Mutating a minibinder against a DinB-like protein

The target was a DinB-like domain-containing protein from the Bacteroidota/Chlorobiota group, and the sequence used may represent one domain of it.

Target sequence: MKPLTSVDSIKDPYTKRILSNTLGKDAFKLYSATPTRLQRAVKGLTVKQCATPPAKGKWSIAQIVAHLCDAEIVGGWRLRMIIAQSGTAIQAYDEKKWAAAFRYEKINWKHSLELFATLRKSNVSILESITKAQWNHFGMHEERGKESVERIVQMYAGHDVNHVKQVESIVKNFK

Starting binder, 81 residues: SVFAGLPAPRLEVLLGVEMRRLERVLRQIANGGAPDPYATEGAAEEQEPMSVEDLIELAEEIIEIIEEIIEELEAIRAAQQ

Co-folded model of the target and the binder:
Amino acid sequence: MKPLTSVDSIKDPYTKRILSNTLGKDAFKLYSATPTRLQRAVKGLTVKQCATPPAKGKWSIAQIVAHLCDAEIVGGWRLRMIIAQSGTAIQAYDEKKWAAAFRYEKINWKHSLELFATLRKSNVSILESITKAQWNHFGMHEERGKESVERIVQMYAGHDVNHVKQVESIVKNFK
Amino acid sequence: SVFAGLPAPRLEVLLGVEMRRLERVLRQIANGGAPDPYATEGAAEEQEPMSVEDLIELAEEIIEIIEEIIEELEAIRAAQQ
């Protein structure tokens, strides 16, 4: 995937910040590598280490992994709907409401990590098989507007970079 | 246009999506640029407010998209006559 060289044309601050994590990089390679990077970052951690938030109001490693898993479920659905049918509506979801409703602080993070990695592998396999035209298929996100398959992959890659760095930062504080 | 060739029922769904997106942006403008507290992806991460000027520009862009969808719907109706 050809690297983005600028985000200056992006008005939405969230989109601009997330896409900035992919500047000068192959976003599909980043997207594909996340399971290995995340697995490496959490290797050998205890249940207590993963359950302990680094500060009040911040997510623990377990909560971050649960979020990545649920984001991957959402992303996998979006990719399938848009690849199969261009011009698909994309529903947003409330990340904080999901974290509370599903009690991320109590979730089995190892199970979430396994599911995330398996779902990402499935999504990568689909993306490797699609045509050039399908990469340009688009959905209309109710908060962000038009997003092509390519843009969705860029957004997930940038989102991954953000959260993996967050996990790595927490892990550094254990050592 | 990226909307060309889409069937009318699909275009009608997308029109509704963009109309609701416009409503949210207009609500943010009315609230001085504050983020919408009820429906936000990225809510787990701190969000920066947009300036009212940037929100107005965004509203104008959404209106242009709505007009493109309407033009495509009109073209479909004309072709059916």

The site on the target included a patch formed by Gln85 to Ala89, Phe138 and Met140, which faced the binder's N-terminus and first helix. A long binder loop ran along a charged region containing target Arg17, Arg78, Ala92 to Lys96 and His141 to Arg144, while the second helix lay beside target Lys11.

All structures and binding effects described here were computed, not measured. Each candidate was made from the best design so far, called the incumbent, and compared with it.

The Leu6His/Arg24Lys/Ala39Glu candidate was predicted to form a looser complex than the starting design. In the binder's N-terminal loop, His6 hydrogen-bonded to the backbone of target Ser86 and rested against Phe138, which leucine had only grazed. Binder positions 24 and 39 stayed at the fringe of target Glu143. These contacts did not explain the loss, although placing Glu39 near another carboxylate may have contributed. The starting design remained the incumbent.

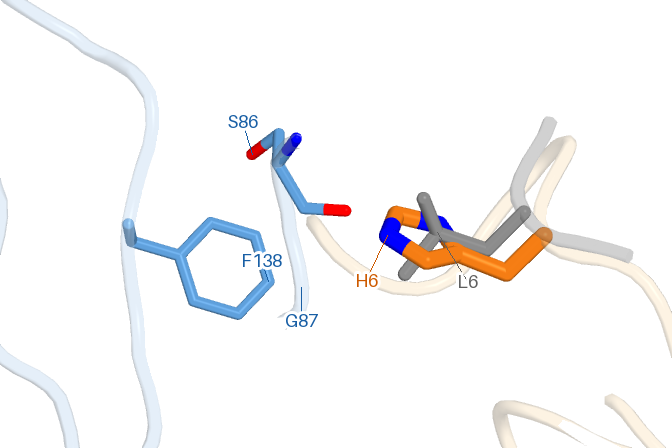
Leu6His is shown with the old side chain in gray, the new one in orange, and target Ser86, Gly87 and Phe138 in blue. Each close-up shows one of several predicted models, with close polar atoms joined by dashes; the text goes by what most predictions agree on, which may be fewer bonds.

Phe3Tyr/Arg24Tyr/Glu46Gln seemed to hurt predicted binding badly. Binder Tyr3 kept the contact with target Phe138, and Tyr24 settled against Glu143. In the long loop, however, position 46 lost its backbone hydrogen bond to target Arg17, and neighboring Glu45 lost its salt bridge to the same arginine. Release of this stretch was a plausible cause, but no single mutation could be blamed, and none was kept.

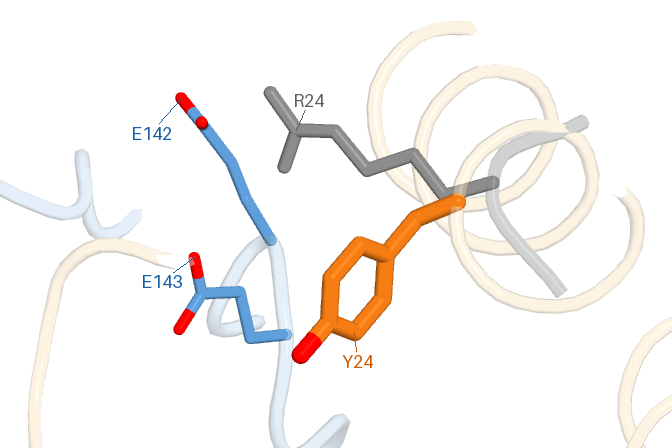
Arg24Tyr is shown beside target Glu142 and Glu143.

The Ala39Arg candidate was modelled as engaging the target more strongly than the incumbent did. Alanine at this loop position had scarcely reached target Glu143, whereas arginine lay against it and formed a salt bridge with Asp12. Elsewhere, binder Glu41 gained a hydrogen bond to the backbone of target Tyr93, and binder Glu61 lost its salt bridge to Lys11. A long, positive side chain apparently suited these acidic surroundings, consistent with the earlier suspicion about glutamate here. This candidate became the incumbent.

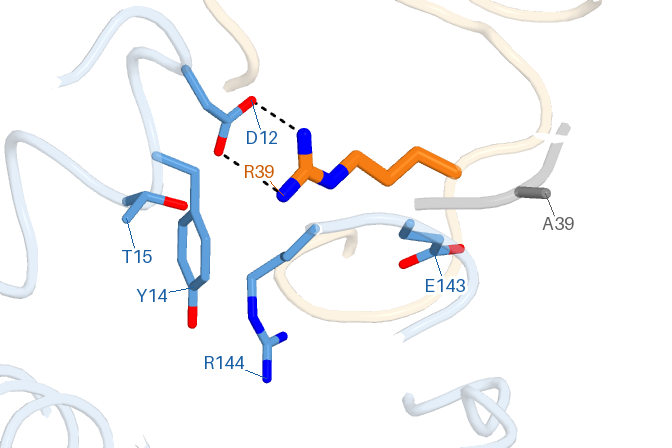
Ala39Arg is shown near target Asp12, Tyr14 and Glu143, with the old binder laid onto the new pose.

Glu46Pro, within the same binding loop, favored binding in the prediction. Both residues only brushed target Arg17, and binder Ala43 lost a backbone hydrogen bond to target Lys96, so the contacts offered no explanation. Proline restricts backbone motion and may have lowered the cost of ordering the loop. The mutation was carried forward.

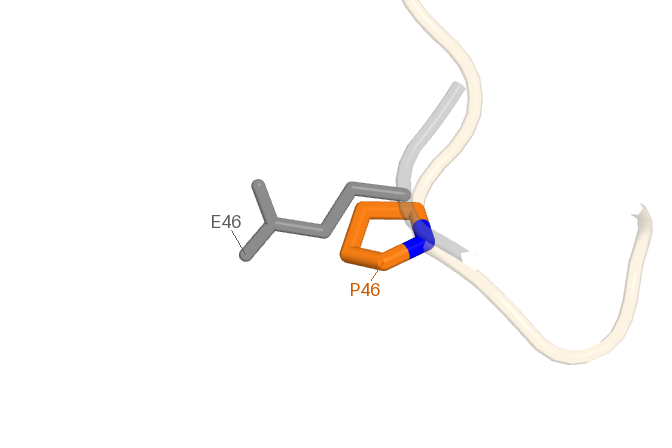
Glu46Pro is shown with no target residue close enough to be drawn.

The binder was next altered by Glu41Leu/Gly42His/Met50Leu, and its predicted grip loosened greatly. Glu41 had formed salt bridges with target Arg78 and Arg144 and hydrogen bonds with His141 and the Tyr93 backbone. Leucine, with no polar group to offer, lay against target Lys96 instead. Binder His42 contacted target Tyr14 and Glu95, while Leu50 kept Pro13 but gave up Lys11 and Asp12. Loss of the glutamate's network was the likeliest cause, though it was not tested alone. The incumbent stayed.

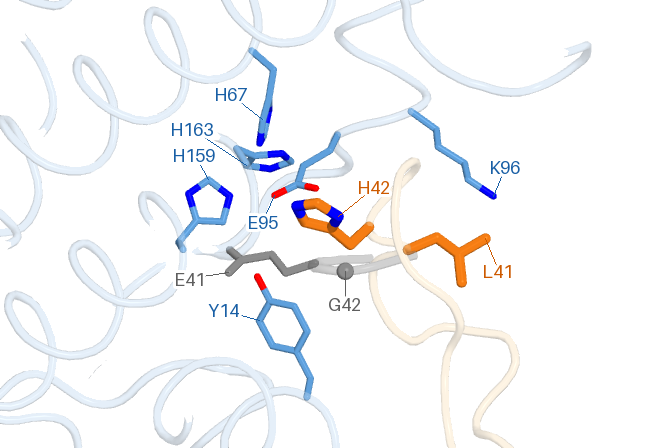
Glu41Leu and Gly42His are shown near target Tyr14, Glu95 and Lys96, with the old binder laid onto the new pose.

For Arg10Gln/Thr40Met/Ile65Thr, the computed result was an improvement. On the first helix, Gln10 kept arginine's hydrogen bond to target Gln85 and added bonds to the backbone of Ser86 and Gly87. In the loop, Met40 traded threonine's side-chain hydrogen bonds for broader packing along target Ala92, Tyr93 and Asp94, and its backbone paired with that of Glu95. Position 65 on the second helix remained marginal, while binder Arg21 gained hydrogen bonds to the backbone of target Glu143 and Arg144. Either the amide or the flexible nonpolar chain could have helped, and all three mutations entered the incumbent together.

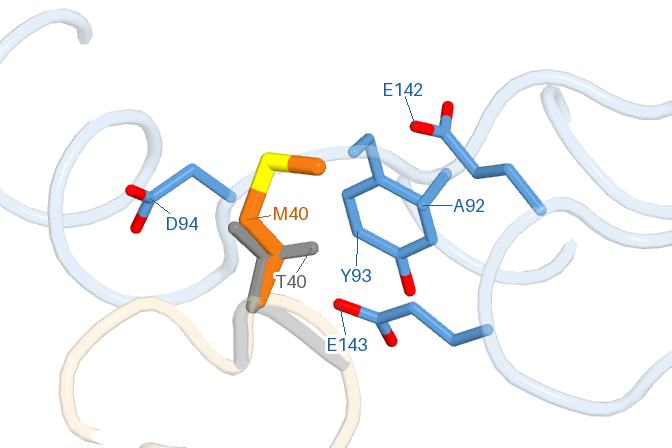
Thr40Met is shown with target Ala92, Tyr93, Asp94 and Glu143.

The Gln10Asn candidate was predicted to bind about as tightly as the incumbent. The shorter amide still bonded to the backbone of target Gly87, but no longer to Gln85 or Ser86. Binder Leu6 closed in on Ser86 and Gly87, perhaps compensating. The position seemed to tolerate either amide, and glutamine was retained.

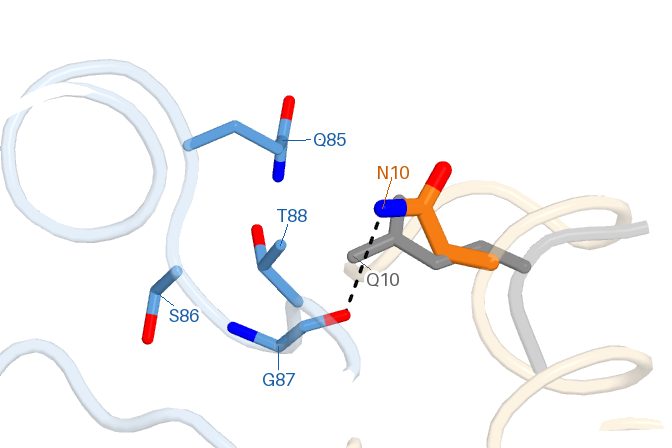
Gln10Asn is shown beside target Gln85, Ser86, Gly87 and Thr88.

Glu18Lys appeared to damage predicted binding severely. The glutamate, on the first helix, had rested against target Met140. The variant could not be placed reliably on the target, so its contacts were unknown. Repulsion from nearby target Lys146 was one possible cost of reversing the charge. Glu18 was kept.

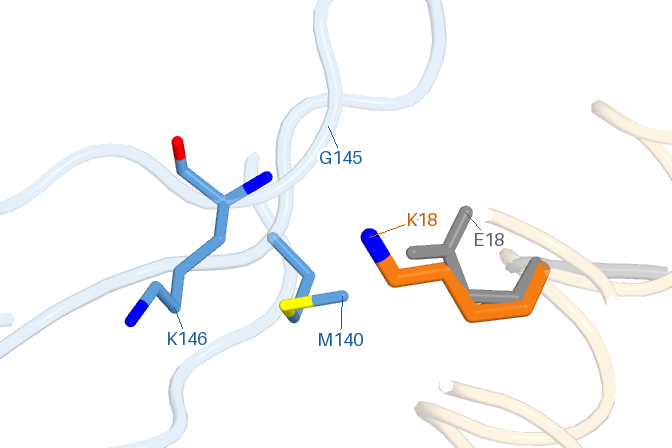
Glu18Lys is shown near target Met140, Gly145 and Lys146, with the variant laid onto the earlier design's pose.

The Glu48Leu candidate was expected to engage the target about as strongly as the incumbent did. Either side chain at this loop position leaned on target Pro13, suggesting that the contact did not depend on charge. The incumbent was unchanged.

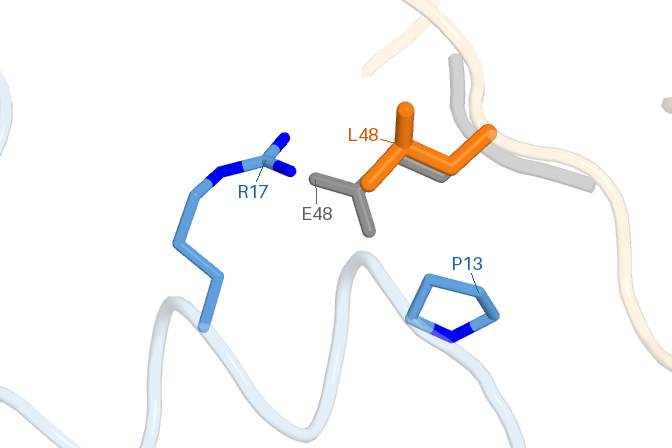
Glu48Leu is shown with target Pro13 and Arg17.

Arg21Ser, on the binding face of the first helix, disfavored binding in the model. Arginine had stretched along target Arg144 and Gly145 and hydrogen-bonded to the backbone of Glu143 and Arg144. Serine bonded to the backbone of Glu142 instead, and binder Arg24 took up contact with Glu143. That rearrangement apparently could not replace the reach and packing of Arg21, which was retained.

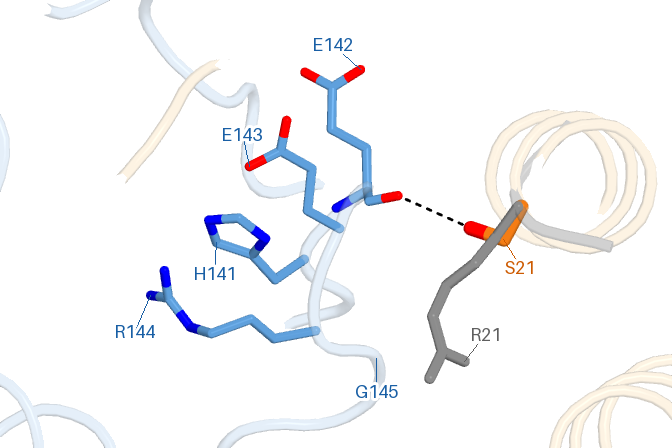
Arg21Ser is shown beside the target segment from His141 to Gly145.

When the binder was altered by Glu41Gly/Glu45Lys/Leu58Ala, its computed hold became much weaker. Gly41 had no side chain to pair with target Arg78, Arg144 or His141, and Lys45 forfeited the salt bridge to Arg17 and the hydrogen bond to Asn162. Binder position 58 had no lasting target contact before or after. Together with the earlier candidate lacking Glu41, this suggested that the target's arginines called for acidic partners in the loop. The candidate was dropped.

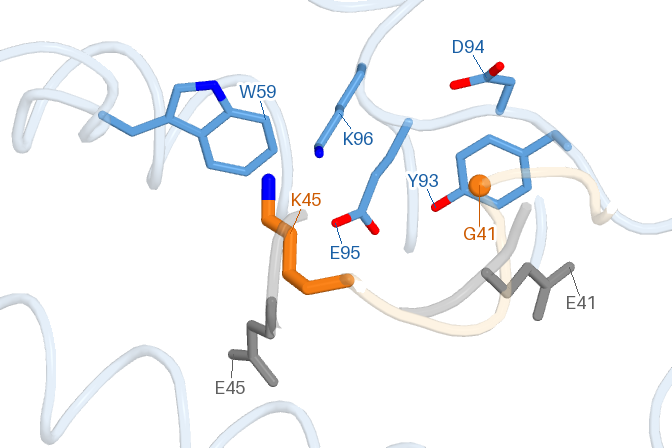
Glu41Gly and Glu45Lys are shown near target Trp59 and Tyr93 to Lys96, with the old binder laid onto the new pose.

For Pro37Gly/Met40Ser/Asp54Glu, the prediction was a large setback. Ser40 made hydrogen bonds like those of the original threonine but lost methionine's packing against target Ala92 and Tyr93. On the second helix, Glu54 did not maintain aspartate's contact with target Lys11. Position 37 made no persistent contact in either form, yet glycine could have made the loop floppier. Packing and flexibility could not be separated as causes, and the incumbent stood.

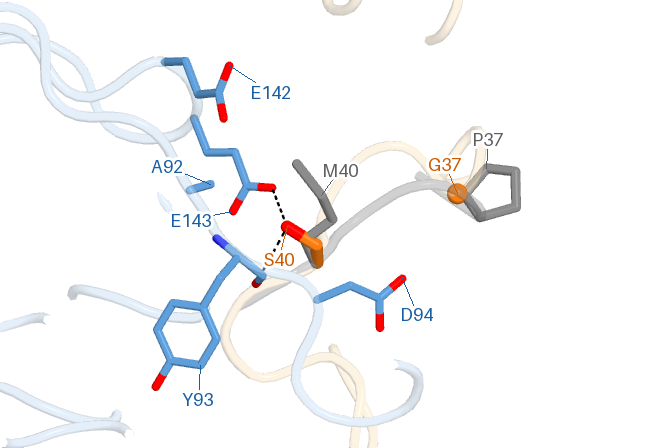
Met40Ser and Pro37Gly are shown with target Ala92, Tyr93, Asp94 and Glu143.

The Ala43Glu candidate was predicted to bind less tightly than the incumbent. Alanine in the loop had only skimmed target Glu95 and Lys96. Glutamate lay against Lys96 but brought its charge close to target Asp94, and that repulsion probably outweighed the added contact. Alanine stayed.

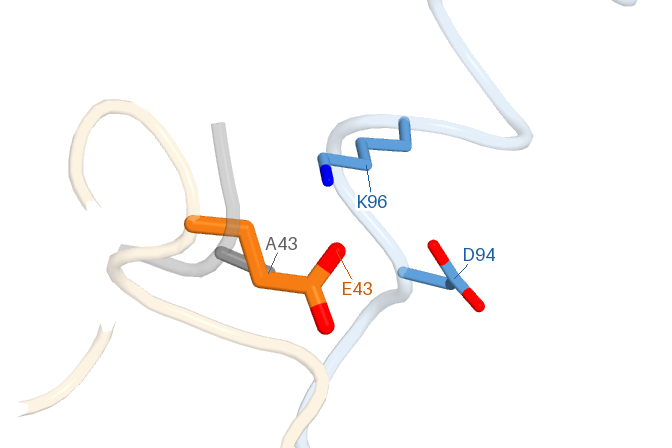
Ala43Glu is shown near target Asp94 and Lys96.

Arg21Leu/Glu48Gln/Asp54Lys looked very harmful to modelled binding. The binder shifted on the target, and Leu21, unable to make arginine's hydrogen bonds, sat against target Asp12. Gln48 lost touch with target Pro13, and Lys54 with the like-charged Lys11. Even binder Val2 and Phe3 left target Phe138. With the whole pose moving, the loss could not be assigned to one mutation, and none was adopted.

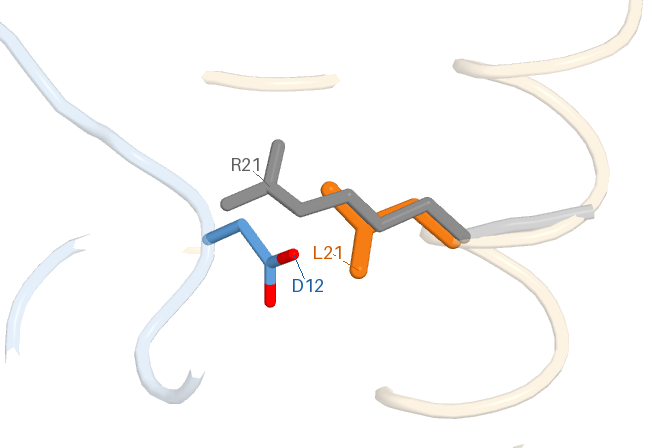
Arg21Leu is shown beside target Asp12, with the old binder laid onto the new pose.

The Leu14Phe/Arg24Ile/Arg39Ile candidate was computed to engage the target far less strongly than the incumbent did. On the first helix, Phe14 kept leucine's contacts with target Gly87, Ala89 and Met140 and added Thr88 and Phe138, while position 24 lost an already faint contact. Ile39 still touched target Glu143 but lacked arginine's salt bridges to it and to Asp12. Losing that charge was a reasonable explanation, given the result for Ala39Arg alone, although the bulkier Phe14 may also have cost something. The candidate was set aside.

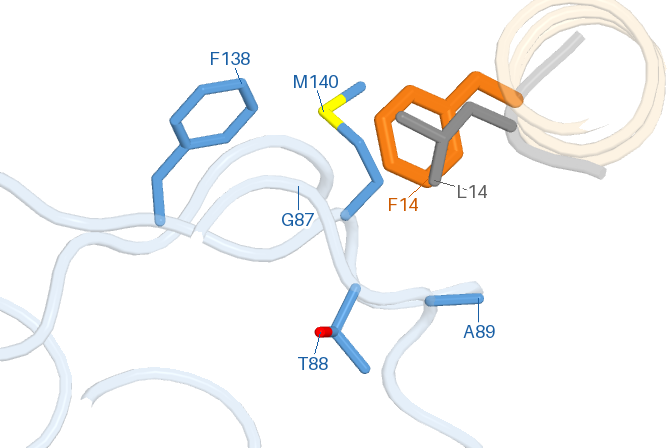
Leu14Phe is shown with target Gly87, Thr88, Ala89, Phe138 and Met140.

The best design overall carried Arg10Gln/Ala39Arg/Thr40Met/Glu46Pro/Ile65Thr. It was predicted to bind far better than the starting design, with a confidently modelled interface.

Final sequence: SVFAGLPAPQLEVLLGVEMRRLERVLRQIANGGAPDPYRMEGAAEPQEPMSVEDLIELAEEIIETIEEIIEELEAIRAAQQ

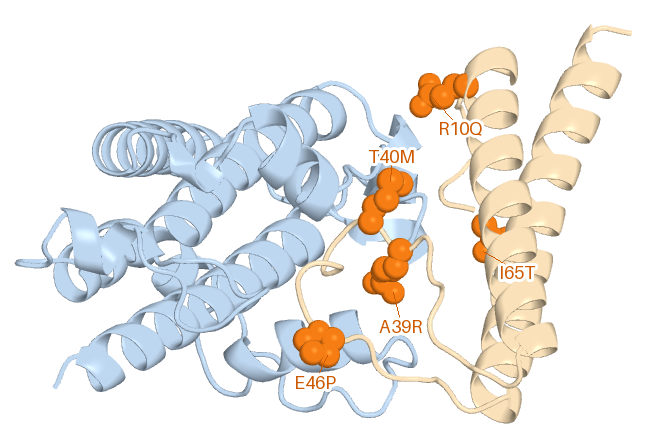
The whole final complex is shown with the target in pale blue, the binder in pale orange, and side chains that differ from the start as orange spheres.

The predictions favored a binder loop matched to the target's local charges: arginine at 39 for target Asp12 and Glu143, glutamate at 41 for Arg78 and Arg144, and glutamate at 45 for Arg17. They also favored proline at 46 and a design with methionine at 40 lying along target Ala92 to Asp94. Single mutations supported the choices at 39 and 46, whereas the evidence for 40, 41 and 45 came from combinations.

On the first helix, the predictions favored keeping Glu18 beside target Met140 and Arg21 within reach of the target backbone, and they accepted either amide at 10. Binder Val2, Phe3, Leu14 and Val17 supplied nonpolar cover for the patch around target Phe138 and Met140, while acidic residues on the second helix faced Lys11. The changes to avoid, by these predictions, were lysine at 18, a short side chain at 21, an acid at 43, and combinations that stripped the loop of its matched charges, even when they added contacts elsewhere.